# Substitutions in a nanobody against a HEAT repeat protein

The target was a HEAT repeat domain-containing protein from Chloroflexota, possibly a single domain of it. The site was mostly helical, a hydrophobic patch with an asparagine in its midst and charged residues around it.

Target sequence: MPEFNEEANKYDELKKMANIATDLQLSGKIRVQAINLLGDMATHESLLVLLNLAANDKLPIEERDLALKRAREIIKKGR

Starting nanobody (VHH): QVQLVETGGGLVQPGGSLRLSCTASGFTFSDSPMHWVRQAPGKGLEWLSSINSKGTTKSYADSVKGRFTISRDNAKNTLYLQMNSLQPDDTAVYFCARFTFDSSGYLEEYWGQGTQVTVSS

Here is the predicted structure of the unmutated complex.
């Protein structure tokens, strides 16, 4: 199995962005960049992560609002 | 084993109300955000509402804002959806859902079996 596994790499990227988006030791600018990258991924899984972020009380309200905005954009696009 | 069980669906006339319940087990309910999603006949999944672990932050899809209220009782491991002013377009199977990463970094999706809501005169 030395060959590239696209599904495993996709989950690695998703987890990485989710970890960055919830890491309060990082600057808010970096967390916002991760939230926007999750929105750009625009997959079923990135949508679910964004919905969880919108409900994460540990994040500042601006970051929760951004997560919800990006989630809604994914939902609207898939309609 | 994570389990989510929806109840409270049924047949209701337009303008009516229903309260859905979702009983959770197999995880620490009070630590988890929760979601309601529905699927109308022949359509894809439609996100409706999300609630944080403490029940203090709630969000809604535009289609249900003002008519539906999400809430939770962490002492009873139960999630609720109060649905008012129901219309035929609200006819669907309603699911509660939980999304979390496992130890391997994969996003796990937990869904209940769903409860049918039918709005018809």
């Amino acid at each position: 199995m030395p060959e590239f596994n696209e599904e495993a790499n996709k989950y690695d990227e998703l987890k990485k962005m989710a970890n960055i988006a919830t890491d309060l030791q990082l600057s808010g600018k970096i967390r916002v960049q991760a939230i926007n990258l999750l929105g750009d991924m625009a997959t079923h899984e990135s949508l679910l992560v964004l919905l969880n972020l919108a409900a994460n009380d540990k994040l500042p309200i601006e970051e929760r609002d951004l997560a919800l905005k990006r989630a809604r954009e994914i939902i609207k696009k898939g309609r | 084993q994570v389990q989510l069980v929806e109840t409270g669906g049924g047949l209701v006339q337009p303008g009516g109300s229903l309260r859905l319940s979702c009983t959770a087990s197999g995880f620490t309910f009070s630590d988890s955000p929760m979601h309601w999603v529905r699927q109308a006949p022949g359509k894809g999944l439609e996100w409706l509402s999300s609630i944080n672990s403490k029940g203090t932050t709630k969000s809604y899809a535009d289609s249900v804002k003002g008519r539906f209220t999400i809430s939770r009782d962490n002492a009873k491991n139960t999630l609720y959806l109060q649905m008012n002013s129901l219309q035929p377009d609200d006819t669907a199977v309603y699911f509660c859902a939980r999304f979390t990463f496992d130890s391997s970094g994969y996003l796990e999706e937990y869904w209940g079996q769903g409860t049918q809501v039918t709005v018809s005169s």

All structures and outcomes came from a prediction model and its interface score, with no experimental confirmation. Numbering is sequential along each chain rather than by an antibody scheme, and substitutions always refer to the binder.

## 1. Pro33His and Phe99Leu

Pro33His in CDR1 with Phe99Leu in CDR3 was predicted to bind far worse than the starting baseline. Binder Phe99 had rested on target Leu48 and hydrogen-bonded through its backbone to target Asn52, which binder Pro33 grazed. The variant could not be placed reliably, so neither substitution could be singled out.

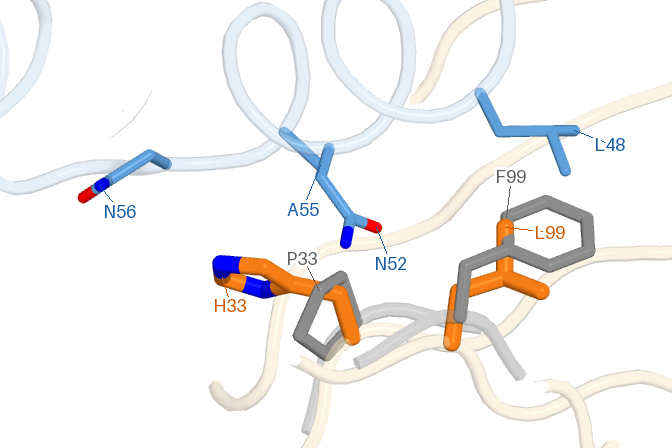
Pro33His and Phe99Leu, with old side chains gray, new ones orange, and target Leu48, Asn52 and Ala55 blue. Dashes in these pictures mark polar contacts in a single prediction; the text follows the consensus of the predictions, so the two can differ.

## 2. Glu108Arg

Glu108Arg in CDR3 was predicted to be beneficial and entered the baseline. Neither side chain touched the target consistently, and binder Asn52 and Thr57 lost contacts with target Asp57. The contacts did not explain why this charge reversal helped.

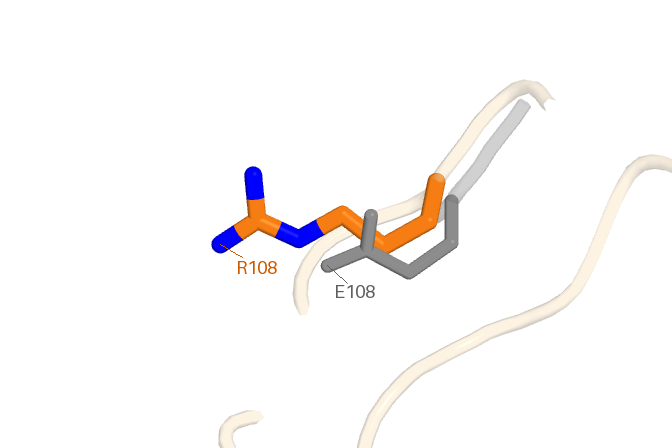
Glu108Arg, with no target residue near enough to draw.

## 3. Glu109His

With Glu109His in CDR3, the modelled interface deteriorated sharply. The glutamate had packed against target His44 and Leu48 and hydrogen-bonded to His44, whereas histidine kept only Leu48. Engaging His44 apparently mattered more than relieving repulsion from target Glu45.

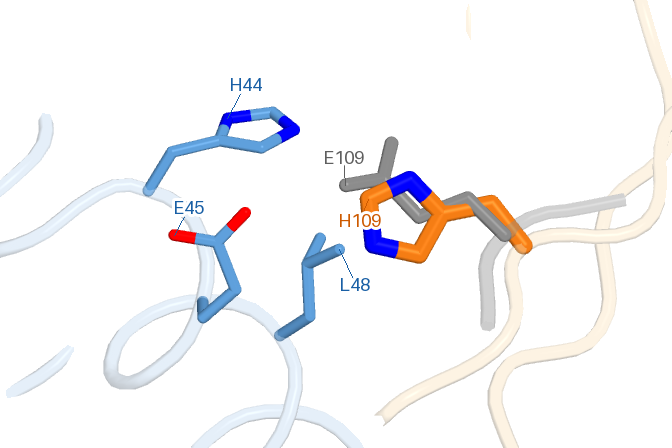
Glu109His beside target His44, Glu45 and Leu48.

## 4. Ile51Phe and Gly105Met

Ile51Phe in CDR2 with Gly105Met in CDR3 was far inferior by the score. Binder position 51 lost its faint contact with target Ala55, while methionine lay against target Lys15, which glycine had only brushed. Either larger side chain may have been hard to accommodate.

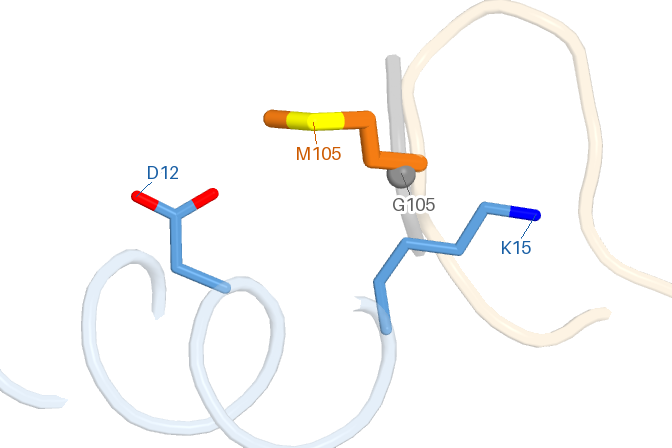
Gly105Met near target Asp12 and Lys15.

## 5. Gly105Trp

Gly105Trp alone was predicted to be strongly deleterious. Tryptophan also reached target Lys15, so added contact was no guarantee of improvement. A bulky hydrophobic group may have suited this charged edge poorly.

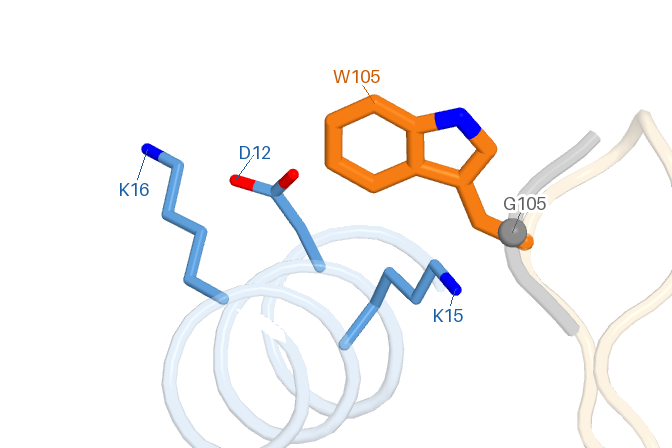
Gly105Trp with target Asp12, Lys15 and Lys16.

## 6. Ile51Leu and Leu107Phe

The modelled interface improved with Ile51Leu and Leu107Phe, and both were carried forward. In CDR3, phenylalanine kept leucine's contacts with target Leu14, Glu45, Leu48 and Val49 and added Tyr11. Binder position 51 still only skimmed target Ala55. Fuller coverage of the hydrophobic patch by the ring was the likelier cause, although this step did not isolate it.

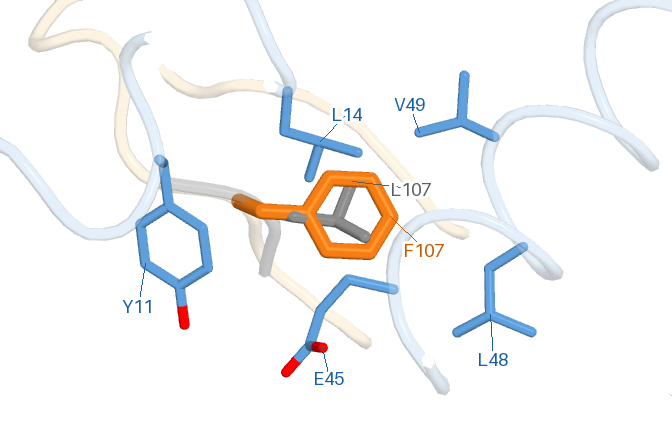
Leu107Phe among target Tyr11, Leu14, Glu45, Leu48 and Val49.

## 7. Tyr106Leu and Phe107Leu

The CDR3 pair Tyr106Leu and Phe107Leu was predicted to bind worse than the baseline. Binder position 106 still met target Tyr11, but position 107 no longer did, and binder Pro33 lost its packing against target Asn52. Removing either aromatic ring could have contributed.

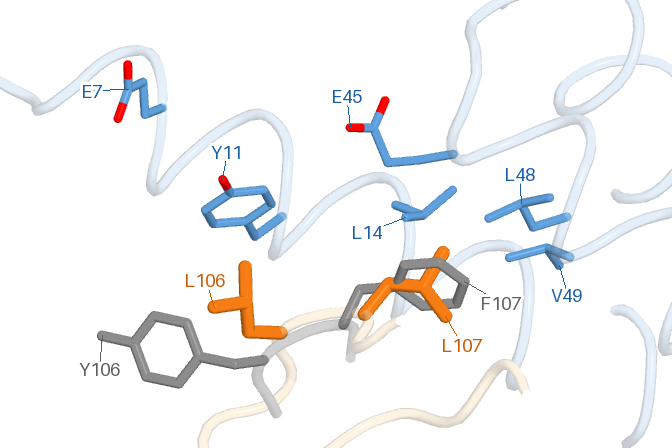
Tyr106Leu and Phe107Leu near target Tyr11, Leu14 and Leu48.

## 8. His35Asp and Phe107Trp

His35Asp in CDR1 with Phe107Trp was greatly inferior by the score. Binder His35 had touched target Leu51 and hydrogen-bonded to target Asn52, while binder Phe107 covered the hydrophobic patch. No dependable arrangement emerged for the variant, so a buried charge or an oversized ring remained only possibilities.

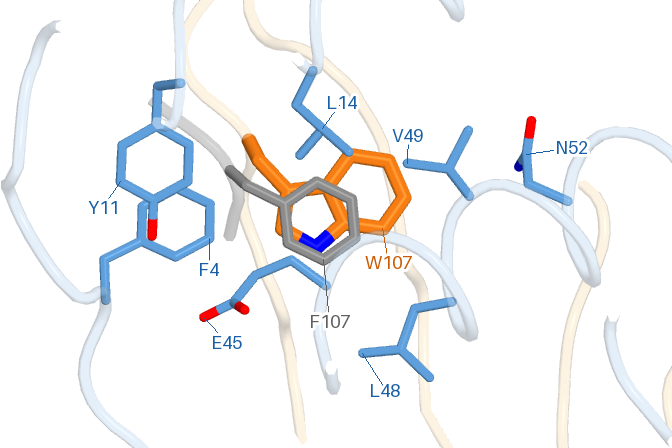
Phe107Trp with target Tyr11, Leu14, Leu48, Val49 and Asn52.

## 9. Asn52Asp and Gly105Leu

Asn52Asp in CDR2 with Gly105Leu was predicted to be highly deleterious. Binder Asn52 had hydrogen-bonded to target Asp57, and aspartate replaced that bond with neighbouring negative charges, although binder Lys54 gained a salt bridge to Asp57. The new leucine leaned on target Lys15. Repulsion, hydrophobic bulk or both may have been responsible.

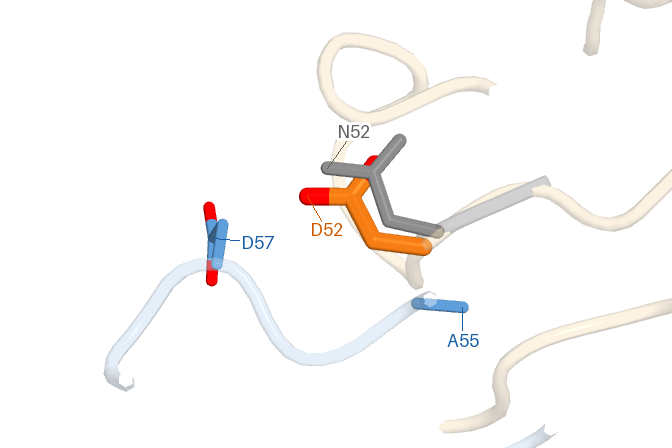
Asn52Asp beside target Ala55 and Asp57.

## 10. Thr57Ile and Tyr106Asn

Thr57Ile in CDR2 with Tyr106Asn was predicted to bind better, and the pair joined the baseline. Isoleucine settled against target Asp57 and Arg64, which threonine had scarcely reached. Asparagine kept the contact with target Tyr11 and added a hydrogen bond to target Asn9.

Salt bridges also formed from binder Lys54 to target Asp57 and from binder Asp62 to target Arg72. The benefit could have come from closer packing, the new polar pairings or both.

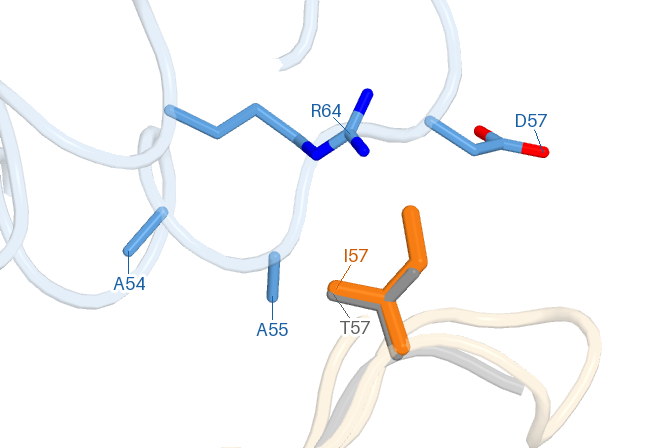
Thr57Ile with target Ala54, Ala55, Asp57 and Arg64.

## 11. Ser104Ala and Phe107Ser

The modelled interface deteriorated severely with Ser104Ala and Phe107Ser in CDR3. Alanine gave up only a marginal contact with target Asn9. Serine at 107 lost target Leu48 and Val49 and hardly reached the rest of the patch, while binder Asn106 stopped packing against target Tyr11. Leaving that hydrophobic surface uncovered was probably the larger cost.

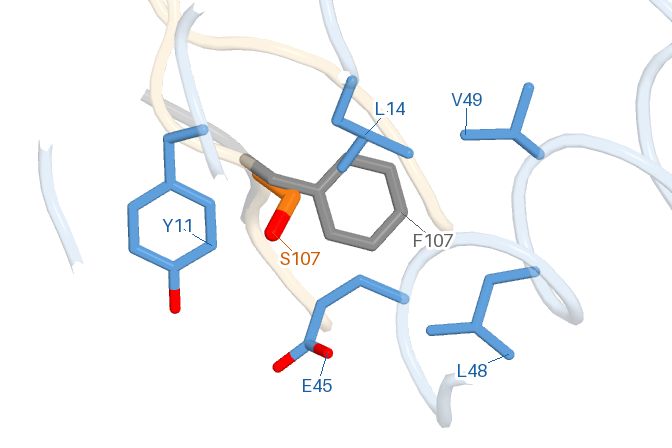
Phe107Ser facing target Tyr11, Leu14, Glu45, Leu48 and Val49.

## 12. Pro33Met

Pro33Met was predicted to be neutral and was not kept. Methionine retained proline's contact with target Asn52 and extended to target Ala55 and Asn56, but the extra reach brought no evident advantage.

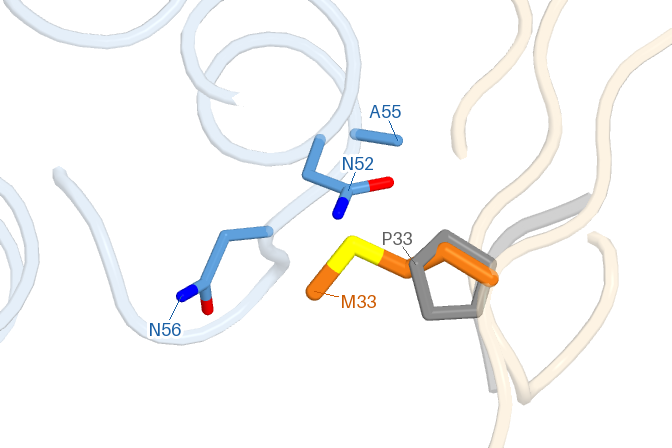
Pro33Met near target Asn52, Ala55 and Asn56.

## 13. Ile57Thr and Phe107Leu

The double reversion Ile57Thr and Phe107Leu was predicted to bind much worse. Threonine traded packing against target Asp57 and Arg64 for a hydrogen bond to Asp57, and binder Asn52 gained one too. Binder positions 106 and 107 both lost their packing against target Tyr11. The hydrogen bonds apparently could not make up for the looser fit.

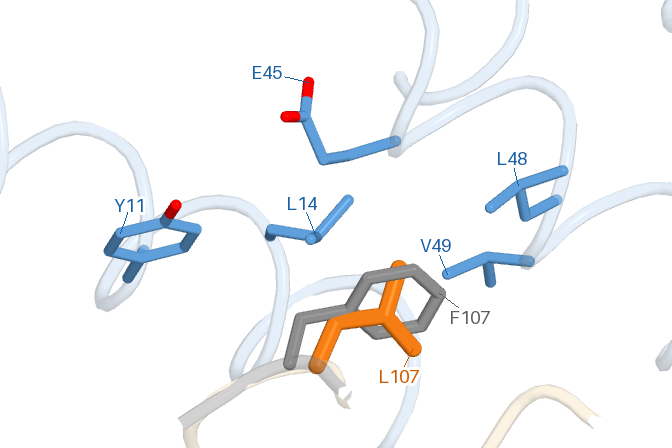
Phe107Leu among target Tyr11, Leu14, Glu45, Leu48 and Val49.

## 14. Gly105Asn

Gly105Asn was about equal by the score, so the baseline kept glycine. Asparagine lay against target Lys15, while target Asp57 gained hydrogen bonds from binder Asn52 and Ser53 and lost its salt bridge to binder Lys54. Glycine was thus not essential, and a modest polar side chain seemed to suit this edge better than tryptophan had.

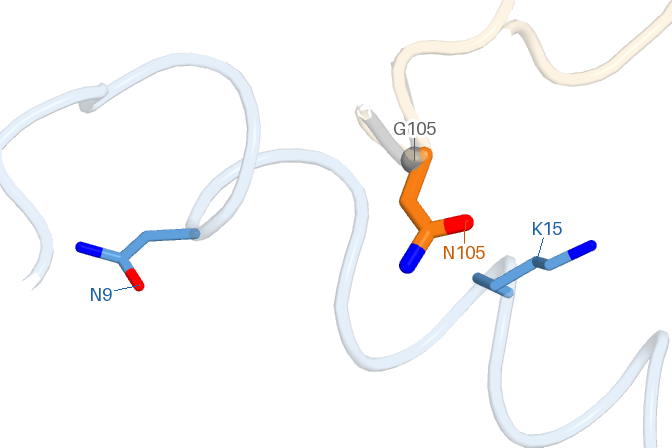
Gly105Asn beside target Asn9 and Lys15.

## 15. Leu51Ile and Ile57Thr

Leu51Ile with Ile57Thr was predicted to be deleterious. Binder position 51 remained at the margin of target Ala55, but threonine lost the packing against target Asp57 and Arg64, and the salt bridge from binder Asp62 to target Arg72 disappeared. Step 13 shared Ile57Thr and fell further, suggesting that binder Phe107 mattered more than binder Leu51.

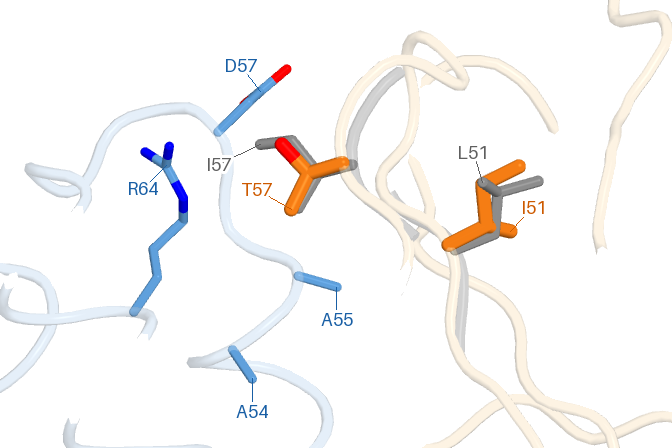
Leu51Ile and Ile57Thr with target Ala54, Ala55, Asp57 and Arg64.

## 16. Gly105Leu and Glu109Thr

Gly105Leu with Glu109Thr was far inferior to the baseline by the score. Leucine again met target Lys15, while threonine lost target His44 and only grazed Leu48. The lost hydrogen bond echoed step 3 and the added bulk echoed step 5, so both were plausible causes.

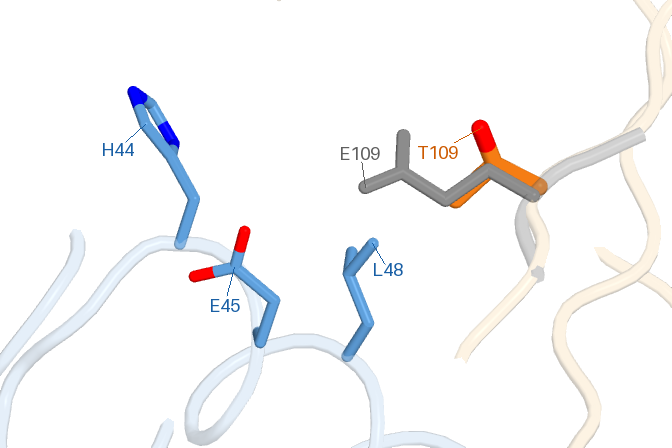
Glu109Thr near target His44, Glu45 and Leu48.

## 17. His35Leu

His35Leu was predicted to bind far worse. Leucine still touched target Leu51, but its side chain could not hydrogen-bond to target Asn52, and the backbone bond from binder Phe99 to that residue vanished too. Despite new packing by Phe99, the target's amide was probably left covered without its polar partners.

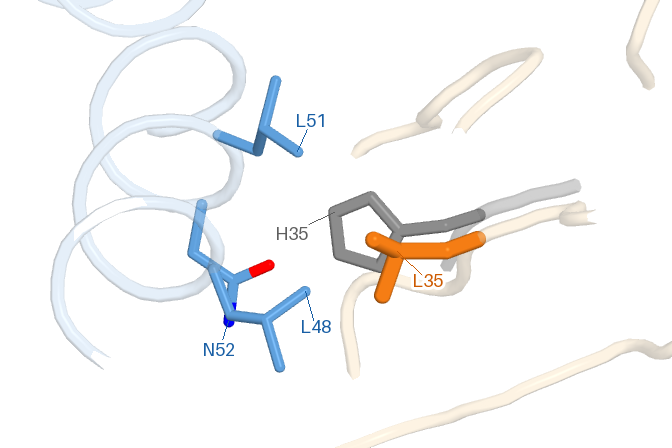
His35Leu with target Leu48, Leu51 and Asn52.

## The resulting design

The best design came from step 10 and carried Ile51Leu, Thr57Ile, Tyr106Asn, Leu107Phe and Glu108Arg. It was predicted to bind far better than the start, with a confidently modelled interface.

Final sequence: QVQLVETGGGLVQPGGSLRLSCTASGFTFSDSPMHWVRQAPGKGLEWLSSLNSKGTIKSYADSVKGRFTISRDNAKNTLYLQMNSLQPDDTAVYFCARFTFDSSGNFREYWGQGTQVTVSS

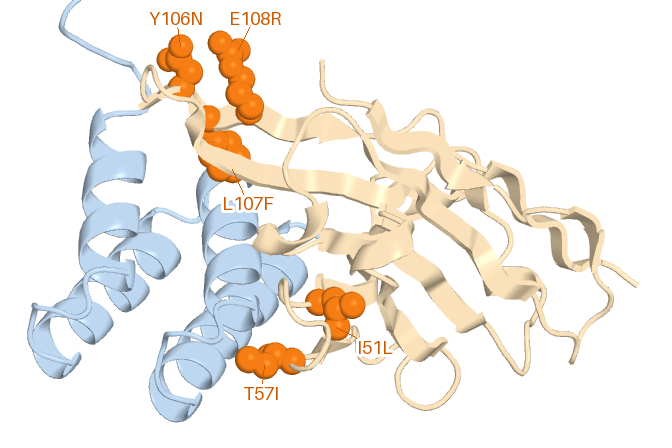
The final complex, with the target pale blue, the binder pale orange and the substituted side chains as orange spheres.

## What this target wants from a binder

The predictions favored aromatic CDR3 residues over the hydrophobic patch formed by target Tyr11, Leu14, Leu48 and Val49. Binder Phe99, Phe101 and Phe107 supplied them, although Phe101 was never varied and the others changed only in pairs. The clearest single-substitution evidence supported keeping two hydrogen-bonding side chains, binder His35 for target Asn52 and binder Glu109 for target His44.

At the rim, the predictions favored binder Ile57 against target Asp57 and Arg64, together with binder Asn106 beside target Asn9. They also preferred arginine to glutamate at binder position 108, for no visible reason. Designs fared poorly with large hydrophobic residues at binder position 105, aspartate at 35 or 52, or a replacement for Phe107, though most of those substitutions had a partner that may have shared the blame.